The target is a DUF306 domain-containing protein from Cereibacter changlensis: MTGMPYPKSVSVIRGEERLTGCGGDPLSLLQGDWQVTRLEGMPSSGLTLEVAGDRLAGRSACNRYTTALTLTGETLTVAAPAATRMACPAAAMQTEAAFSALLGRVSGFDLGSDGALLLLGEGKELLRATR

The starting binder is an antibody Fv: VH: QVQLQETGGGLVQPGGSMKISCVTSGFTFSDYNMSWVRQSPGKGLEWVAEILIKELDYTTYYAPSVKGRFTVSRDDSQNMVYLQMNNLRAEDTGIYYCAQGSETGRYILYWGQGTTVTVSS VL: DIVLTQTPLTLPVSPGQRATISCRASQSSIIFGKNTLNWYQQKPGQPPKLLVHAASTLASGVPARFSGSGSGTDFTLTIHPVEPEDFATYYCQQLYGGFLTFGGGTKLEIK

In silico complex, binder last:
């Protein structure tokens, strides 16, 4: 989480944002359907992030997946997914393997000035997505 | 407490059809993939079919030995999973277990007591 | 085709001793960073019961005398010390390519 761009101010006070709605639910910033455009800096396709509440689902190359998001303090955690298990073409299987390994490394997120979603881990951008 | 109860087994002639059912309780059924696994004296445990959760489009998988003959389905509103078995063969004889997959679907968490299917003339 | 080969087929041991059961998979399988090799125990007249998942993670309520190990294609279930209630048949199982495959079983018998 530590990559949150700005605290939102609201009526309930603690250091900055005790916030009914938006400020009290940072997962609200992740909501929606995202297309993954970069995976560890390399352009990618065939990967989506579909966020509804605390659920993350989408397409992992030729398979679909579903999992849970947990935000504890500043840390975003992606639980081990359940997925379909089709045999994909070789390139798609490599993309799926890279994506699946990456999800276990996620520890935070940020939003770019252009509205892109960045999933962060190990002190760097792991994935970039747009909606 | 998690409970899985299979019903509908019995004697059937080769080439016949049979539908077996599993009623479940004690867990949120719609969150878990469900499998059928059978056991015969000559083969040990043999996975038969699986049906995934709604979020994974109720995708089904079948063992090669039954594909095209068996159909797995589920009714999340009634907490039921079904196995329709057509064109039955003697080698389909065995105890059929209903099995609850883990949340990730990578292992079987709970098993029912089984229902016996006997395919014999 | 995935094949799981268990050895031995029958393992006689005395209570208090160590039992070691091997499972060899024809293919390695890792899904989302987790090995898909699992172990189940089955006593006569009962359904199977989960013992180990992800090669080495004990299921809830399983005594610490059970342990799983291995990686790649070679896996081991160890019981130490063997207790009288442990005499049963043990199955390994792998998830690969949408299929669940069981090993042929190892019957642990009183010596």
């Amino acid at each position: 989480m530590t990559g949150m761009p700005y605290p939102k101010s609201v009526s309930v006070i603690r250091g900055e944002e005790r916030l009914t709605g938006c400020g009290g639910d940072p997962l609200s910033l992740l909501q929606g359907d995202w297309q993954v455009t970069r995976l560890e800096g390399m352009p990618s396709s065939g990967l989506t992030l579909e966020v509804a509440g605390d659920r993350l689902a989408g397409r992992s190359a030729c398979n679909r997946y579903t999992t849970a998001l947990t935000l504890t303090g500043e840390t975003l955690t992606v639980a081990a997914p359940a997925a379909t298990r089709m045999a994909c073409p070789a390139a798609a299987m490599q993309t799926e393997a890279a994506f699946s390994a990456l999800l276990g490394r996620v520890s935070g997120f940020d939003l770019g000035s252009d509205g892109a979603l960045l999933l962060l881990g190990e002190g760097k951008e792991l994935l970039r997505a747009t909606r | 407490q998690v409970q899985l109860q299979e019903t509908g087994g019995g004697l059937v002639q080769p080439g016949g059809s049979m539908k077996i059912s599993c009623v479940t309780s004690g867990f949120t059924f719609s969150d878990y993939n469900m499998s059928w696994v059978r056991q015969s004296p000559g083969k040990g445990l043999e996975w038969v079919a699986e049906i995934l959760i709604k979020e994974l489009d109720y995708t089904t998988y079948y063992a090669p030995s039954v594909k095209g003959r068996f159909t797995v389905s589920r009714d999340d509103s009634q907490n039921m999973v079904y196995l329709q078995m057509n064109n039955l063969r003697a080698e389909d004889t065995g105890i059929y277990y209903c099995a609850q997959g883990s949340e990730t679907g990578r292992y079987i968490l709970y098993w029912g007591q089984g229902t016996t299917v006997t395919v014999s003339s | 085709d995935i094949v799981l080969t268990q050895t031995p087929l029958t393992l006689p041991v005395s209570p208090g001793q160590r039992a070691t059961i091997s499972c060899r998979a024809s293919q390695s399988s890792i899904i989302f960073g987790k090995n898909t090799l699992n172990w189940y125990q089955q006593k006569p007249g009962q359904p199977p019961k989960l013992l180990v998942h992800a090669a080495s993670t004990l299921a809830s309520g399983v005594p610490a005398r059970f342990s799983g190990s291995g990686s790649g294609t070679d896996f081991t279930l160890t019981i130490h010390p063997v207790e009288p209630e442990d005499f049963a048949t043990y199955y390994c199982q792998q998830l690969y390519g949408g299929f669940l495959t069981f090993g042929g079983g190892t019957k642990l018998e009183i010596k």

Binder residues carry the prefix H: (heavy chain) or L: (light chain) and are numbered sequentially along each chain; unprefixed residues belong to the target. All structures and binding outcomes are computational estimates, and none has been measured.

The site comprises a strand (Arg64 to Thr66), a loop (Ala80 to Met86) and the helical Ser100. Initially, H:Leu56 spans strand and loop, while Arg85 forms a salt bridge with H:Glu50 and lies against H:Tyr61 and L:Leu95. Each design is compared with its parent sequence, the best so far.

## Design 1

H:leucine 52, which rests against Thr84 from CDR-H2, is changed to tryptophan. For binding to the target, this substitution is predicted to be strongly detrimental. No reliable complex emerges, possibly because the indole ring is too large for the space leucine fills.

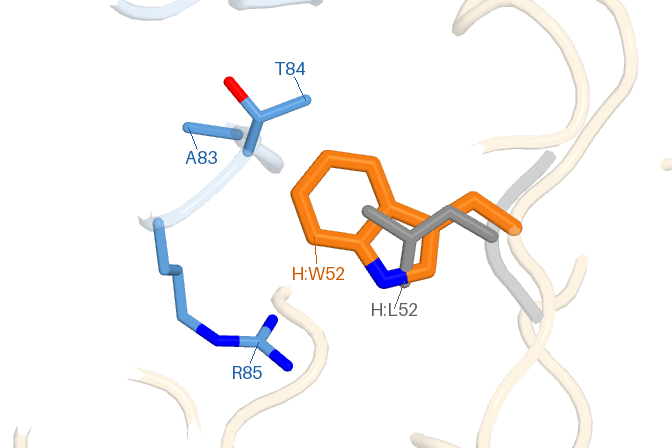
H:leucine 52 to tryptophan, overlaid on the parent pose, with the old side chain gray, the new one orange, and target Ala83, Thr84 and Arg85 blue. Dashes in these pictures mark polar contacts in a single prediction; some don't hold up in repeat predictions, and the text doesn't count them.

## Design 2

H:leucine 56 and H:arginine 106 both change to isoleucine. The leucine contacts Arg64 to Thr66 and Ala82 to Thr84; the arginine hydrogen-bonds to the Pro81 backbone. Once both are replaced, the Fv becomes a much weaker binder in the prediction. Its placement is uncertain. A β-branched side chain may fit position 56 poorly, although the two effects cannot be separated.

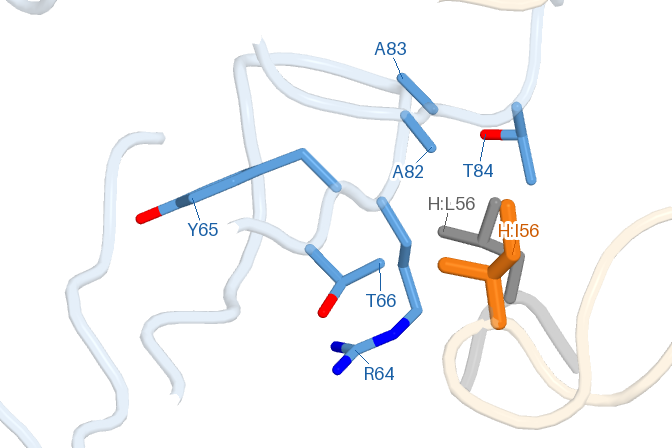
H:leucine 56 to isoleucine, with target Arg64 to Thr66 and Ala82 to Thr84.

## Design 3

H:isoleucine 53 to aspartate and H:threonine 59 to serine alter CDR-H2 residues that graze Thr66 and Thr84, respectively. If these go ahead, the parent sequence is expected to remain by far the better binder. No dependable pose results. Such light contacts hardly explain the loss, so these residues may instead support the shape of their loop.

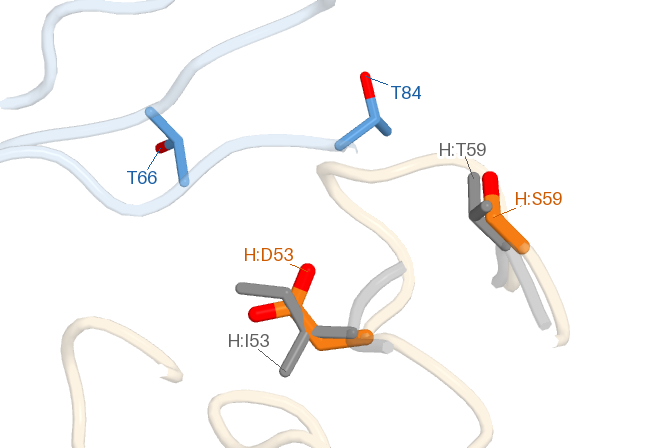
H:isoleucine 53 to aspartate and H:threonine 59 to serine, with target Thr66 and Thr84.

## Design 4

H:asparagine 33, a CDR-H1 residue without persistent target contact, changes to phenylalanine. The computed consequence for complex formation is a gain, and the substitution is carried forward. The ring packs against Ala82, probably burying nonpolar surface that the smaller, polar amide leaves uncovered.

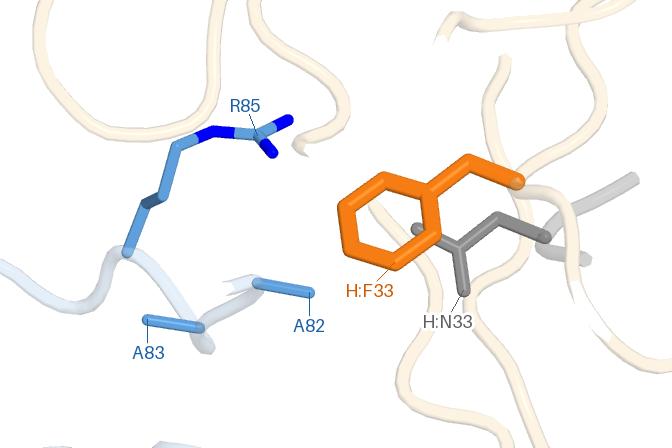
H:asparagine 33 to phenylalanine, with target Ala82, Ala83 and Arg85.

## Design 5

H:glutamate 103 in CDR-H3 and L:serine 56 in CDR-L2 both change to threonine. The former brushes Ala82, and the latter has no lasting contact. For predicted binding, the pair is beneficial, and both are retained. Their contacts are unchanged and do not explain the gain.

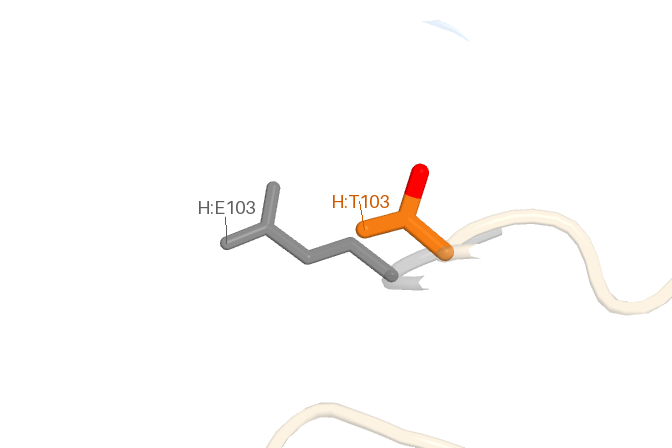
H:glutamate 103 to threonine, with no target residue near enough to draw.

## Design 6

H:leucine 56 to tyrosine accompanies H:aspartate 57 to glutamine. The leucine still spans strand and loop, whereas the aspartate, initially salt-bridged to Arg64, now only grazes it. With both introduced, the modelled binder becomes far weaker. It cannot be placed reliably; tyrosine may be too bulky here, and losing the negative charge could contribute.

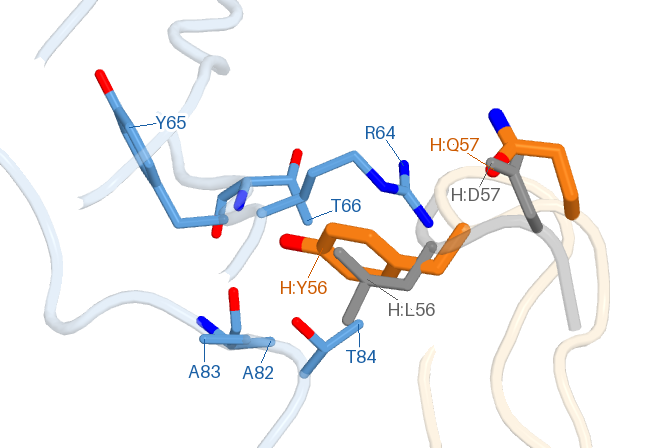
H:leucine 56 to tyrosine and H:aspartate 57 to glutamine, overlaid on the parent pose, with target Arg64 to Thr66 and Ala82 to Thr84.

## Design 7

H:threonine 104, which lies against Ala80 from CDR-H3, changes to leucine. The parent sequence is predicted to stay the better binder. Leucine keeps the same contact without adding another, suggesting that extra nonpolar bulk offers little at this end of the target loop.

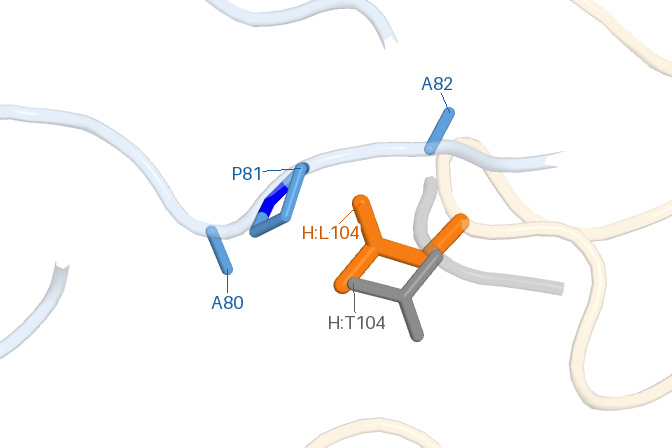
H:threonine 104 to leucine, with target Ala80, Pro81 and Ala82.

## Design 8

H:leucine 52 to phenylalanine replaces the side chain resting on Thr84. The predicted result is a loss of binding. The ring lies against Arg85 instead, and although the H:Gly105 backbone gains a hydrogen bond to Arg85, H:Leu56 loses its packing against Arg64. As with tryptophan, an aromatic ring seems to disturb the fit of CDR-H2.

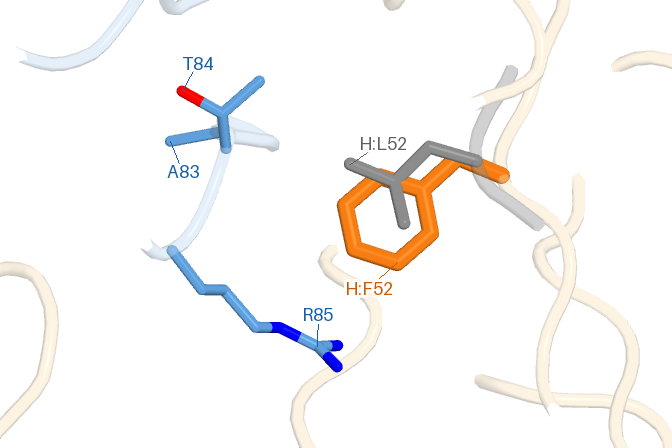
H:leucine 52 to phenylalanine, with target Ala83, Thr84 and Arg85.

## Design 9

H:leucine 52 to asparagine is paired with L:isoleucine 31 to leucine in CDR-L1. The original residues pack against Thr84 and Arg85, respectively. For computed binding, the combination is highly detrimental. H:Asn52 only skims Ala83 and Thr84, while L:Leu31 stays against Arg85. Lost nonpolar packing at position 52 plausibly outweighs the new contacts: L:Phe32 with Tyr65, and backbone hydrogen bonds from H:Gly105 to Arg85 and L:Phe32 to Ser100.

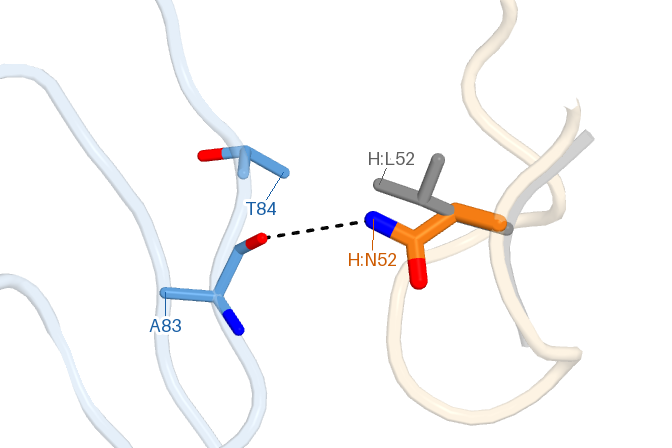
H:leucine 52 to asparagine, with target Ala83 and Thr84.

## Design 10

H:threonine 59 to lysine and H:glycine 105 to histidine enlarge residues that lightly touch Thr84 and Arg85, respectively. Once they are introduced, the Fv is expected to bind much more weakly. No trustworthy pose is obtained. Crowding at either position is possible, as is repulsion between the lysine and Arg64.

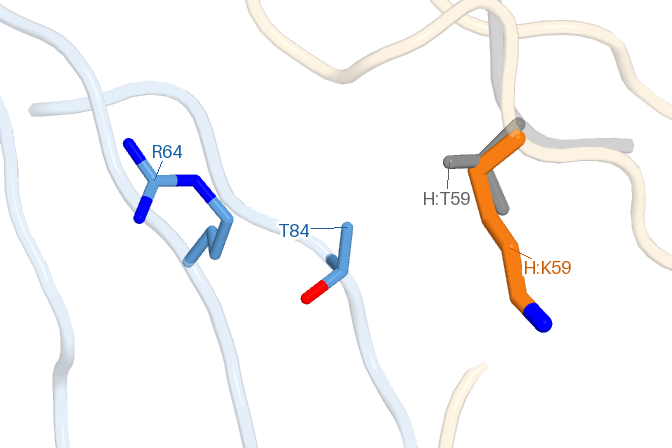
H:threonine 59 to lysine, with target Arg64 and Thr84.

## Design 11

H:leucine 52 to threonine and H:leucine 56 to methionine replace both leucines that meet Thr84, the second of which also covers the strand. If these are made, the parent sequence remains much the better binder by prediction. The variant has no well-defined pose, perhaps because neither short, polar threonine nor flexible methionine reproduces leucine's shape.

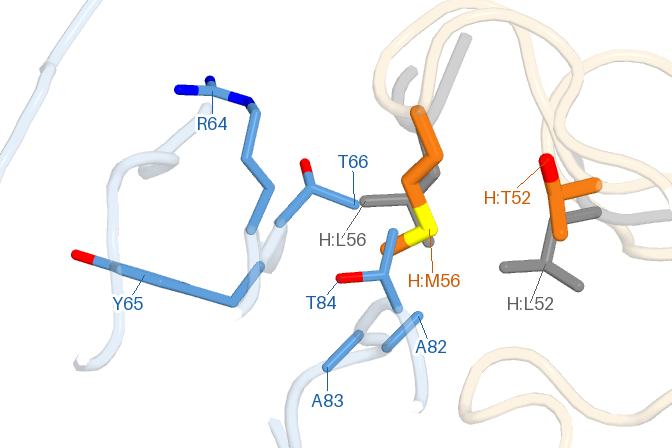
H:leucine 52 to threonine and H:leucine 56 to methionine, with target Arg64 to Thr66 and Ala82 to Thr84.

## Design 12

H:glycine 105 to alanine is combined with L:isoleucine 31 to leucine. The glycine brushes Arg85, and the isoleucine packs against it. The modelled consequence for complex formation is a loss. H:Ala105 makes no persistent contact, and L:Leu31 only grazes Arg85 and Glu96. Since the same leucine keeps its packing in design 9, the added methyl group may be unsettling this region.

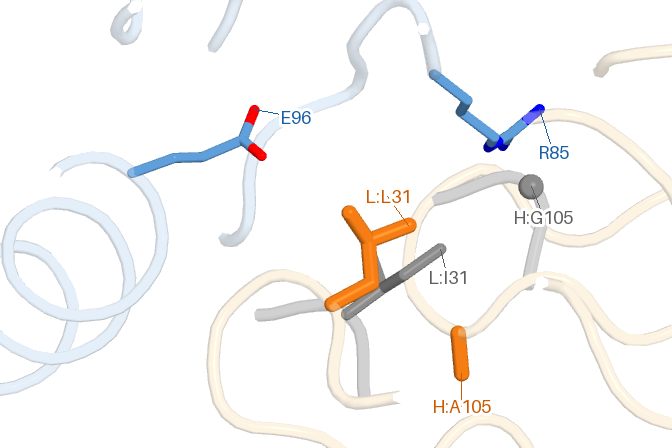
H:glycine 105 to alanine and L:isoleucine 31 to leucine, with target Arg85 and Glu96.

## Design 13

H:isoleucine 53, in marginal contact with Thr66, changes to phenylalanine, and H:threonine 104, against Ala80, changes to leucine. The pair is predicted to be detrimental to binding. H:Phe53 packs against Thr66 and H:Leu104 against Ala80 and Ala82. Hydrogen bonds form from the H:Gly105 backbone to Arg85 and from H:Arg106 to the Pro81 backbone. However, H:Phe33 loses Ala82, and L:Phe32 exchanges Ala83 for Ala80, so the new contacts may displace better ones.

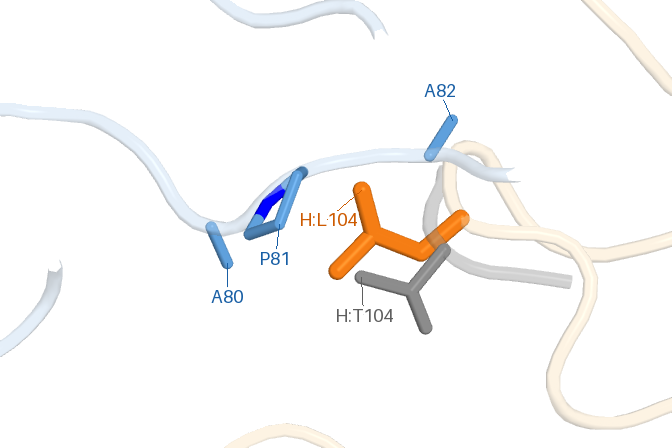
H:threonine 104 to leucine, with target Ala80, Pro81 and Ala82.

## Design 14

H:phenylalanine 33 to leucine and H:aspartate 57 to arginine alter the ring on Ala82 and the carboxylate near Arg64. With both in place, the Fv becomes a far weaker predicted binder. Its binding geometry is unresolved. Placing a positive charge near Arg64 is a plausible cause, as is reduced coverage of Ala82.

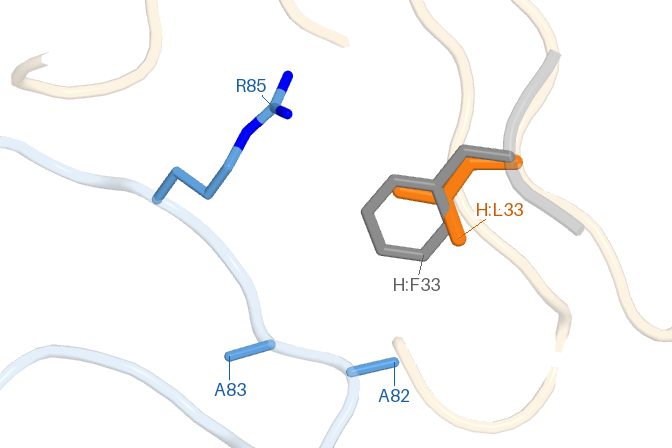
H:phenylalanine 33 to leucine, with target Ala82, Ala83 and Arg85.

## Design 15

H:arginine 106 to leucine accompanies L:glycine 98 to glutamine in CDR-L3. The arginine has no lasting contact in the parent sequence, while the glycine shares a backbone-to-backbone hydrogen bond with Arg85. If both go ahead, the parent sequence is expected to be outperformed as a binder, and the pair is kept. H:Leu106 also lacks stable contact and L:Gln98 merely brushes Arg85, so these contacts leave the gain unexplained.

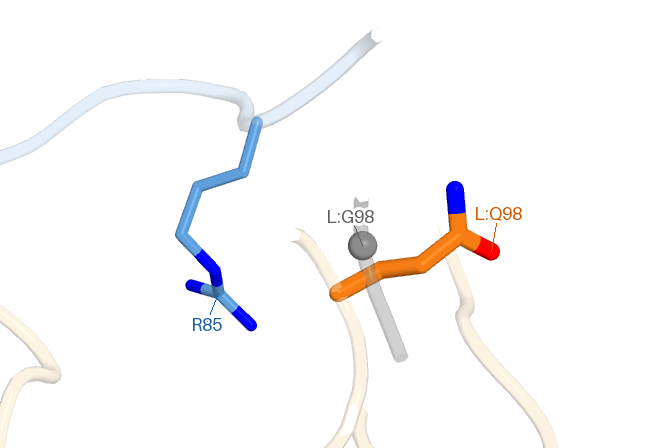
L:glycine 98 to glutamine, with target Arg85.

## The resulting binder

Design 15 is the best overall and is predicted to bind far better than the starting Fv. It carries H:Phe33, H:Thr103, H:Leu106, L:Thr56 and L:Gln98.

Its sequence is: VH: QVQLQETGGGLVQPGGSMKISCVTSGFTFSDYFMSWVRQSPGKGLEWVAEILIKELDYTTYYAPSVKGRFTVSRDDSQNMVYLQMNNLRAEDTGIYYCAQGSTTGLYILYWGQGTTVTVSS VL: DIVLTQTPLTLPVSPGQRATISCRASQSSIIFGKNTLNWYQQKPGQPPKLLVHAATTLASGVPARFSGSGSGTDFTLTIHPVEPEDFATYYCQQLYGQFLTFGGGTKLEIK

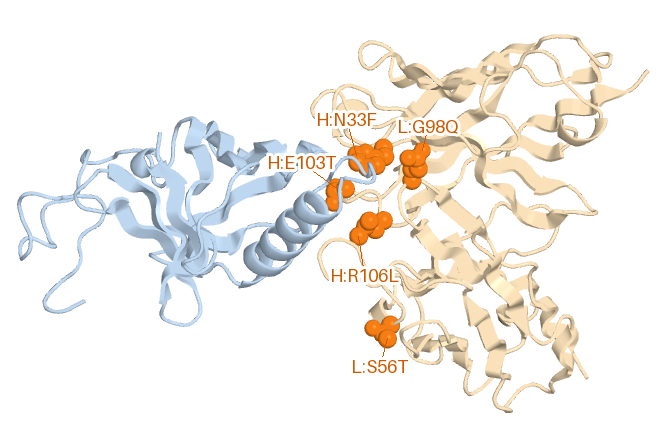
The final complex, with the target pale blue, the binder pale orange, and side chains that differ from the start as orange spheres.

The predictions favor closely fitted nonpolar side chains over the target's strand and loop: H:Leu56 across both, H:Leu52 on Thr84, and H:Phe33 on Ala82, the only gain traceable to one substitution. Against Ala80, they prefer compact H:Thr104 to leucine. Arg85 is held by the charge of H:Glu50, packing from H:Tyr61 and L:Leu95, and hydrogen bonds from H:Tyr61 and the L:Gly97 backbone, while L:Phe32 covers Pro81, Ala83 and Ser100. These last five binder residues are never varied, so their value is inferred from structure alone.

The predictions disfavor aromatic rings in place of H:Leu52. Less certainly, because the substitutions come in pairs, they also disfavor small polar residues there, replacement of H:Leu56 or H:Ile53, a side chain at H:Gly105, and positive charge near Arg64.